# Reshaping a nanobody against 3-isopropylmalate dehydratase

The surface covered by this nanobody consisted of a helical patch in the middle of the target's sequence and the helices and loops near its C terminus. The target was the small subunit of 3-isopropylmalate dehydratase from Eubacteriales, an enzyme of leucine biosynthesis.

Target sequence: MIIKTQLKGKVHKFGDDITADYIFAGKHRAKAENVLDLKDYVFNEIRPGFAKTVTQGDILVAGENFGLGSSREHATTLIKALGIEAILAKSFARIFYRNCINIGLPVIECETDLINESDIIIVDLKKGTVNDLSTNQSMNFRPVPESLWQILECGGLVNYLKKIGEEG

Starting nanobody: QVQLQESGGGLVQAGGSLRLSCAASGSLSNILVMGWYRQAPGKEREFVAAIDSDGEPLYADSVKGRFTISRDNAKNTVYLQMNSLKPEDTAVYYCAVLKQEEKVYFYWGQGTQVTVSS

The predicted pose of the binder on its target:
Amino acid sequence: MIIKTQLKGKVHKFGDDITADYIFAGKHRAKAENVLDLKDYVFNEIRPGFAKTVTQGDILVAGENFGLGSSREHATTLIKALGIEAILAKSFARIFYRNCINIGLPVIECETDLINESDIIIVDLKKGTVNDLSTNQSMNFRPVPESLWQILECGGLVNYLKKIGEEG
Amino acid sequence: QVQLQESGGGLVQAGGSLRLSCAASGSLSNILVMGWYRQAPGKEREFVAAIDSDGEPLYADSVKGRFTISRDNAKNTVYLQMNSLKPEDTAVYYCAVLKQEEKVYFYWGQGTQVTVSS
Repeated sequence: MIIKTQLKGKVHKFGDDITADYIFAGKHRAKAENVLDLKDYVFNEIRPGFAKTVTQGDILVAGENFGLGSSREHATTLIKALGIEAILAKSFARIFYRNCINIGLPVIECETDLINESDIIIVDLKKGTVNDLSTNQSMNFRPVPESLWQILECGGLVNYLKKIGEEG
Repeated sequence: QVQLQESGGGLVQAGGSLRLSCAASGSLSNILVMGWYRQAPGKEREFVAAIDSDGEPLYADSVKGRFTISRDNAKNTVYLQMNSLKPEDTAVYYCAVLKQEEKVYFYWGQGTQVTVSS
């Protein structure tokens, strides 16, 4: 469960129109009984070996329409399982965005053109800032609203719903 | 303001089935999920099931495989089909609506009693 307001990590940058199948191709689903054992196949179709390049705390950065065609809930779970702590993109497919919130993976709409592969960035979710330590540039995005923050602090909507019942 | 009306509770023998309904009315914009909680005598209220606006269900581990949540968006109604009922399912079942606005708001029904006899 992650309750940090600032995230710091290395950027893995992708382009526009990244589909759910590009994130996790369905042909790999049968290779393990436990879905989390499939994390090594994340992005394997467009960036072979991607999983081995990820360190806990790293951040995905992409262009328009991240997560297109997302009826597969496992893509978001597998991204988080690799250690990715946030995704920044110009826009997200609606269902993909919601699936990330359900599991407590921050998804941020912002301008991403100035953020480069392998940059080290700091994302402040409450202030709505991205500081790129590799380029000394900074940019703003709409801060995470309090209602979404309440959910993310719990590690996502599933955990939030369980917690509310116990508090009542 | 959201008003919630539960129905479908009652007495049933172990192994039996019941179907709960909850009709929502009032201000229904920005609903994140609709769902069910339950509270047995002397216990804390616990999450049972929820369903989001896309129809994706979430279940507590204790009810997975036995309970099914669904919704009828045209009627703003959520259903809980409870199969293979056990005495430990005995509780007051509360319908809930979670709205996401400037903060998260919960709305609760008055509850419907489910009693499962052995």

All structures and effects on binding described here were computed, not measured. Residues are numbered sequentially along each chain, without an antibody numbering scheme. Each variant was made from, and compared with, the current lead, initially the starting nanobody.

## L to M at position 58, F to W at position 106

The binder's L58, in CDR2, rested against target V158, and its F106, in CDR3, against target I164. Replacing both was predicted to be neutral, and neither change was kept. M58 added target L157 and L161, and W106 also reached L161. However, CDR3 lost backbone hydrogen bonds to target S147 and Q150, which may have cancelled the extra packing.

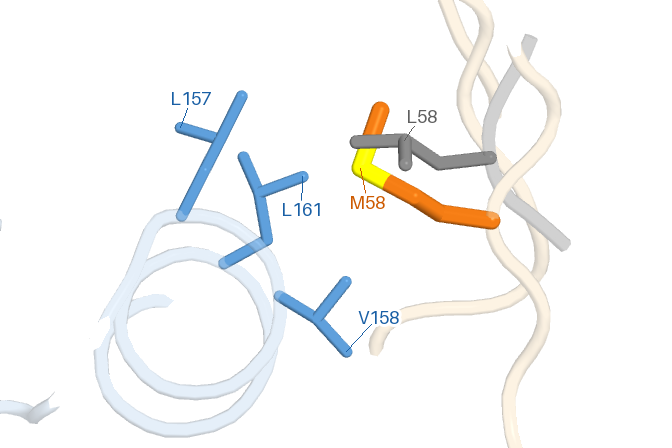
L to M at position 58, with the old side chain gray, the new one orange and target L157, V158 and L161 blue. These views use one predicted model apiece and draw its polar contacts as dashes; only those that persist from model to model count as bonds in the text.

## L to I at position 32

In CDR1, L32 only grazed target I151 and L157. With isoleucine there, predicted affinity held level and the current lead stood. I32 brushed I151 alone, so rearranging the branches of a loosely engaged side chain apparently mattered little.

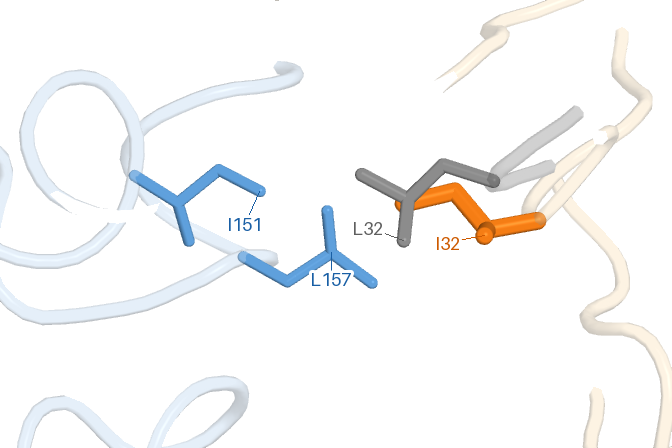
L to I at position 32, beside target I151 and L157.

## Q to L at position 100, K to E at position 103

Within CDR3, Q100 lay against target S147 and hydrogen-bonded to it, while K103 skimmed target S147 and Q150. The double replacement ranked better and became the current lead.

L100 now sat against target Y97 and I101, and E103 against target P145. Binder V104 traded target Q150 for L148 and a backbone hydrogen bond to S147, and binder L32 met target R98. Leucine plausibly suited its nonpolar neighbors better than glutamine would, although neither replacement was tested alone.

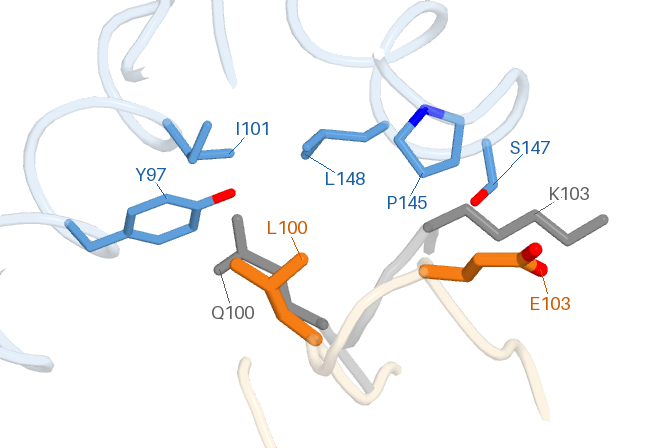
Q to L at position 100 and K to E at position 103, with the old binder laid onto the new pose near target Y97, I101, P145 and S147.

## S to Y at position 53

S53 in CDR2 made a hydrogen bond to target R98. A tyrosine in its place ranked about the same and was not retained. Y53 leaned on R98 and hydrogen-bonded to target N99 instead, probably an even exchange.

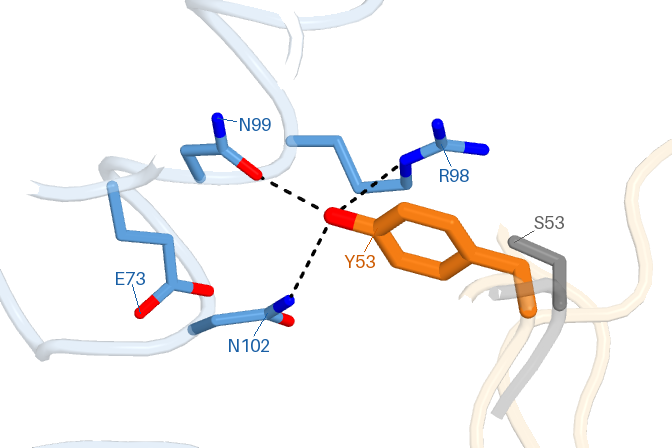
S to Y at position 53, among target E73, R98, N99 and N102.

## A to E at position 50, E to S at position 102

A50 in CDR2 had marginal contact with target L161, as did E102 in CDR3 with target P145. Predicted affinity fell sharply when both were replaced, and the variant was dropped. It could not be placed reliably on the target, so its contacts were unknown. Forcing a charged glutamate beside a nonpolar leucine was a likely cause, though the serine could not be excluded.

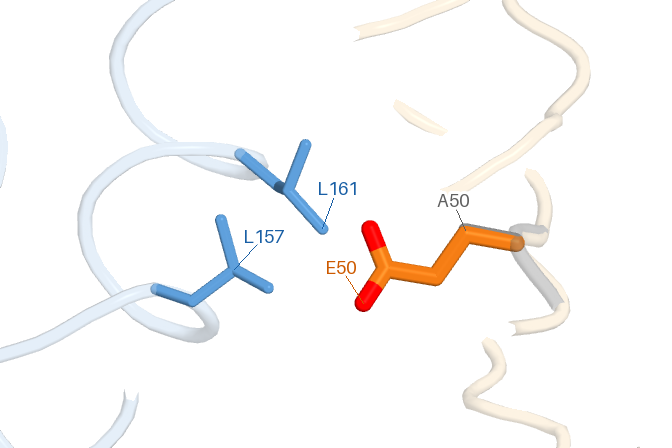
A to E at position 50, with the variant laid onto the earlier design's pose beside target L157 and L161.

## E to Y at position 102

The binder's E102, at the fringe of target P145, was next replaced alone. Tyrosine was predicted to stabilize the complex and entered the current lead. Y102 lay against target R142 and P145 and hydrogen-bonded to the backbone of P143. Aromatic rings pack well on proline and arginine, so tyrosine probably covered this loop in a way that glutamate could not.

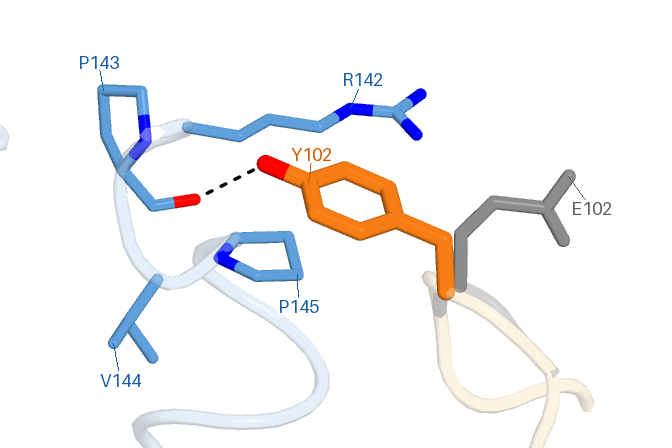
E to Y at position 102, along the target loop from R142 to P145.

## L to F at position 32, Y to N at position 102, F to S at position 106

Binder L32 contacted target R98 and L157, binder Y102 covered the target's R142 to P145 loop, and binder F106 touched target I164. The triple replacement was far inferior by the score and was discarded.

F32 kept only L157, N102 scarcely reached P145, and S106 had no lasting partner. Binder L98 and L100 also lost target Y160 and I101, respectively. Exchanging two aromatic rings for small polar groups likely removed useful packing, but each replacement's share remained unresolved.

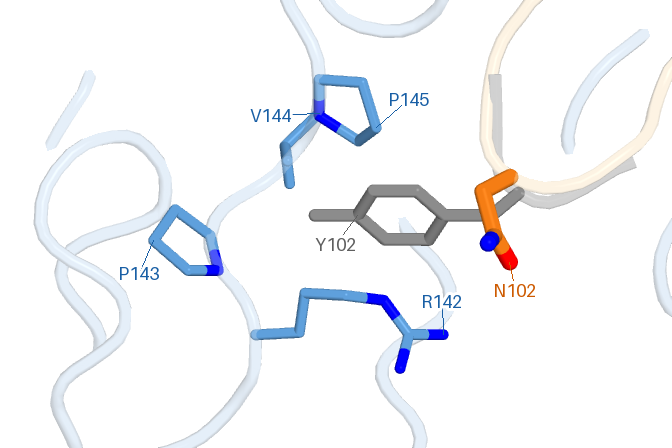
Y to N at position 102, near target R142, P143, V144 and P145.

## L to K at position 98, L to N at position 100

These CDR3 leucines both had largely nonpolar partners: target Y160 for L98, and target Y97 and I101 for L100. The variant ranked far worse, so both leucines stayed. No dependable pose emerged. A charge and an amide would be costly to strip of water against such surfaces, which may explain the loss.

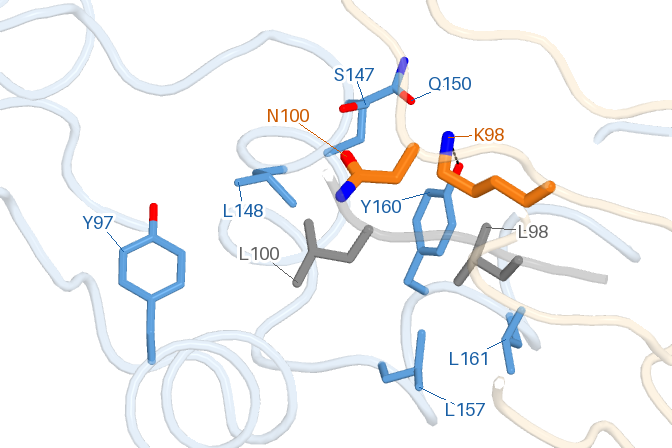
L to K at position 98 and L to N at position 100, with target residues including Y97, L148 and Y160.

## Y to D at position 102, F to W at position 106

In the current lead, Y102 engaged target R142, P143 and P145, and F106 rested on target I164. Changing the pair left predicted affinity about where it was, and the variant was set aside. D102 kept only a glancing contact with P145, whereas W106 spread across target Y160, L161 and I164 and hydrogen-bonded to Y160. A gain at one site may have masked a loss at the other.

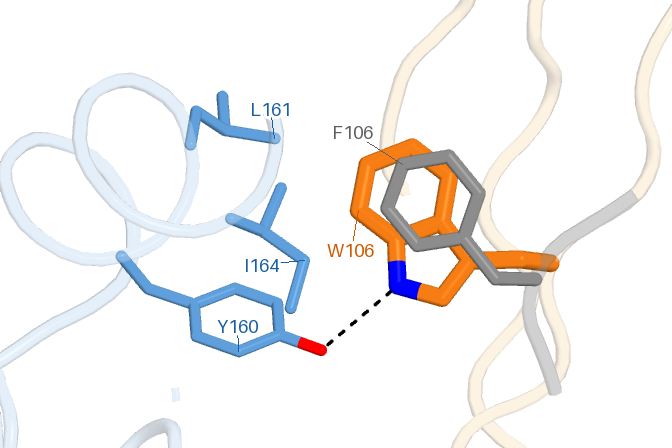
F to W at position 106, beside target Y160, L161 and I164.

## Y to W at position 102, V to D at position 104

While binder Y102 lay on the target loop, nearby V104 nestled among target S147, L148 and I151, its backbone hydrogen-bonded to S147. These replacements were predicted to be deleterious together and were not carried forward.

W102 preserved the loop contacts and added target V144, but D104 made no persistent contact. The pose shifted, forming new backbone hydrogen bonds while separating binder L100 from target Y97. Aspartate's poor fit to a hydrophobic site seemed the likelier cause, although it was not isolated.

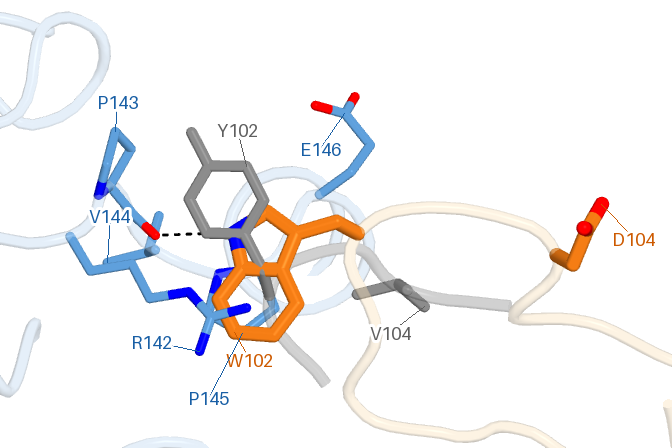
Y to W at position 102 and V to D at position 104, with the old binder laid onto the new pose near target R142 to E146.

## Y to D at position 102

Here only Y102, the partner of target R142, P143 and P145, was replaced. Predicted affinity fell, and tyrosine stayed. D102 hardly reached P145, and binder R45 lost a hydrogen bond to the backbone of target G168. The missing ring probably accounted for the decline. Because the same aspartate had been neutral alongside W106, that tryptophan appeared to have compensated for it.

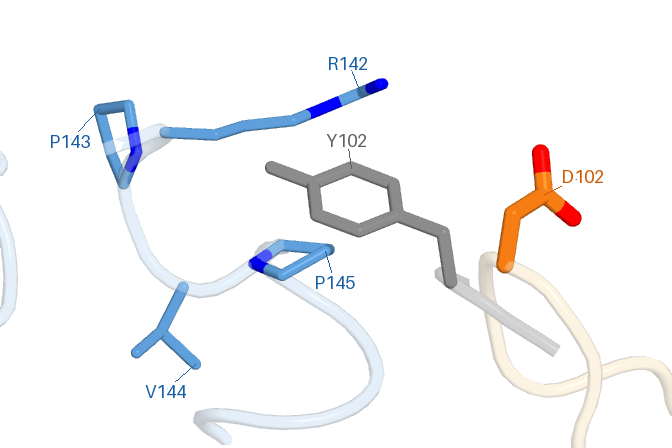
Y to D at position 102, facing target R142, P143, V144 and P145.

## L to Q at position 58, L to R at position 98

Binder L58 and L98 bore on target V158 and Y160, respectively. Replacing them was predicted to destabilize the complex severely, and the current lead remained. With no trustworthy pose, contacts could not explain the result. Still, both variants that put a positive charge at position 98 fared very badly, suggesting a need for a nonpolar residue there, though each also removed another leucine.

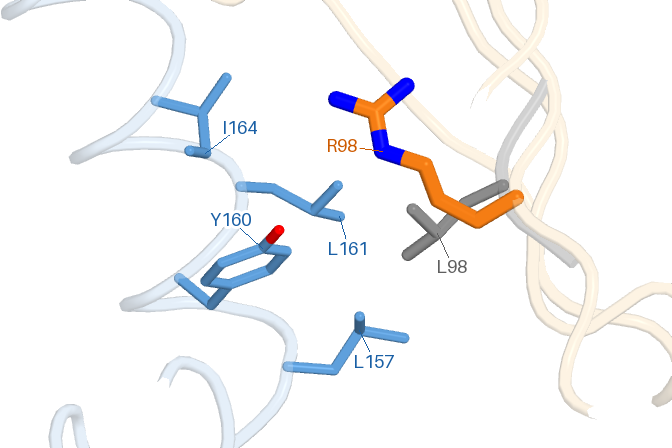
L to R at position 98, near target L157, Y160, L161 and I164.

## S to P at position 53, Y to D at position 102

Binder S53 supplied a hydrogen bond to target R98, and binder Y102 one to the backbone of target P143, along with its loop packing. This variant was inferior by the score and was not kept. P53 touched R98 without the hydrogen bond, and D102 again largely left the loop. Aspartate alone had also ranked worse, so proline apparently offered no rescue.

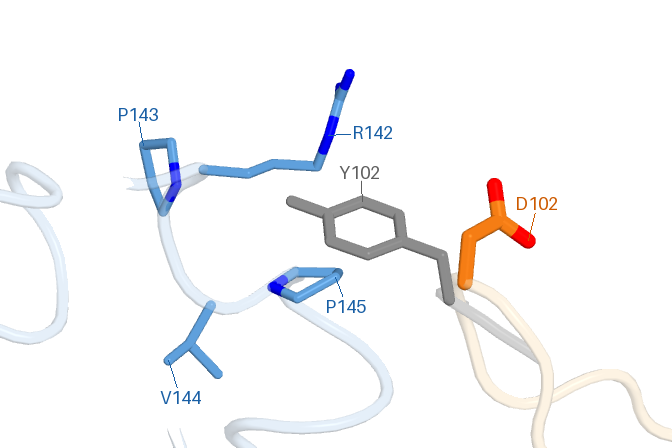
Y to D at position 102, by the target segment from R142 to P145.

## A to P at position 50, F to W at position 106

Binder A50 was just within reach of target L161, and binder F106 lay on target I164. Predicted affinity rose, and both replacements passed into the current lead.

P50 packed against target L161, as did binder L58, while framework F47 lost that contact. W106 again covered target Y160, L161 and I164 and hydrogen-bonded to Y160. Tryptophan offers a broader ring than phenylalanine and an NH donor, and its earlier compensation for D102 suggested that it contributed here. Proline's own effect was not separated.

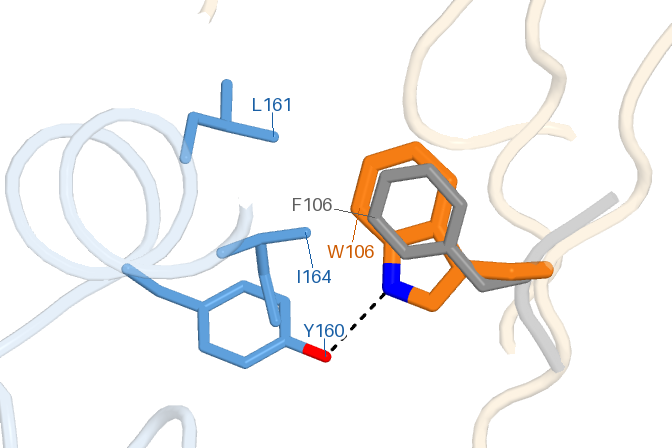
F to W at position 106, against target Y160, L161 and I164.

## S to Y at position 53, alongside P50 and W106

Binder S53 still hydrogen-bonded to target R98 when tyrosine was tried in this newer background. The replacement was predicted to be neutral and was not adopted. Y53 formed hydrogen bonds to target E73, N99 and N102 and packed against R98 and N102, while binder E44 lost target E166. The new bonds may only have repaid the cost of removing water from those polar groups.

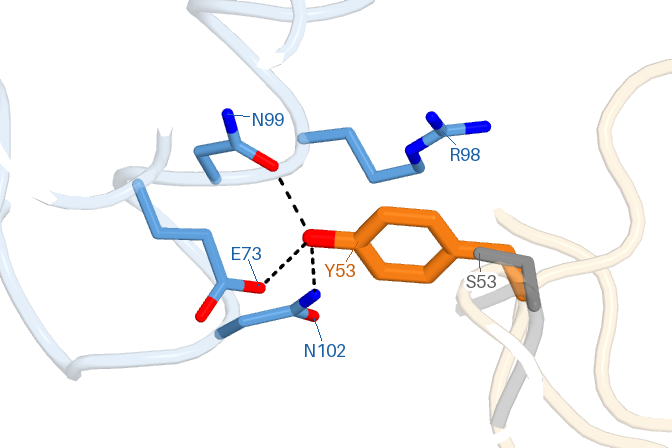
S to Y at position 53, with target E73, R98, N99 and N102.

## L to Q at position 32, S to Y at position 53, D to T at position 54

All three binder residues met target R98: L32 by packing, S53 through a hydrogen bond and D54 through a salt bridge. L32 also touched target L157. The combination was predicted to be beneficial and became the current lead.

Q32 hydrogen-bonded to target N102 and to both the backbone and side chain of R98. Y53 lay against R98 and bonded to target N99, while T54 gave up the salt bridge and merely grazed target E73. The backbones of binder I31 and L100 gained hydrogen bonds to target R98 and R94, respectively. This network plausibly outweighed the lost charge pair. Since Y53 alone had been neutral, the gain seemed to require at least one of its companions.

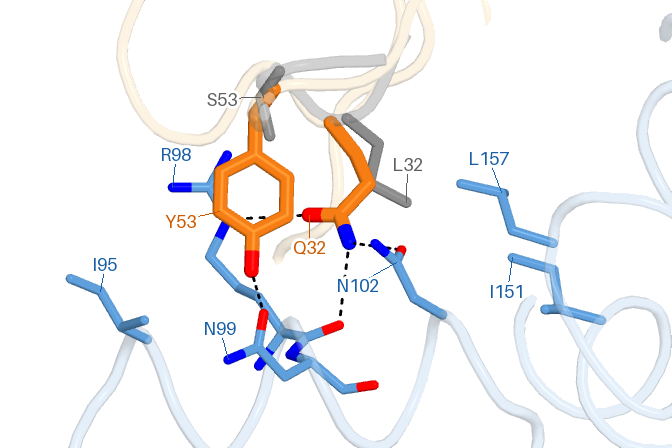
L to Q at position 32 and S to Y at position 53, with target residues including R98, N99, N102 and L157.

## The final design and what this target wants

That last variant was the best overall and ranked far better than the starting nanobody, with a confidently modelled interface.

Final sequence: QVQLQESGGGLVQAGGSLRLSCAASGSLSNIQVMGWYRQAPGKEREFVAPIDYTGEPLYADSVKGRFTISRDNAKNTVYLQMNSLKPEDTAVYYCAVLKLEYEVYWYWGQGTQVTVSS

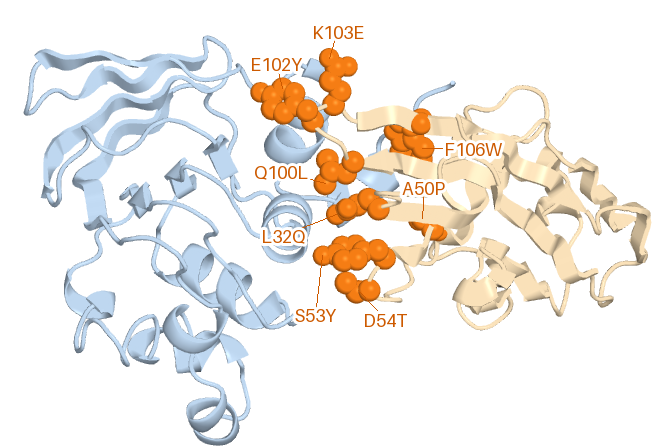
The whole final complex, with the target pale blue, the binder pale orange and side chains that differ from the start as orange spheres.

The predictions favored a hydrophobic and aromatic CDR3: leucine at 98 against target Y160, leucine at 100 against target Y97 and I101, and valine at 104 against target L148 and I151. Tyrosine at 102, on the target's R142 to P145 loop, had the clearest individual support, while tryptophan at 106 appeared useful when it reached target Y160. Binder V33, P50 and L58 completed the nonpolar cover around target L161, whose backbone hydrogen-bonded to framework Y37.

Around target R98, N99 and N102, the predictions favored uncharged hydrogen-bonding partners, with binder Q32 and Y53 introduced together with T54. They disfavored aspartate at binder position 102 and, with the uncertainty of combined replacements, charges at 50, 98 or 104 and small polar residues at 100, 102 or 106. Extra contacts alone did not reliably raise predicted affinity.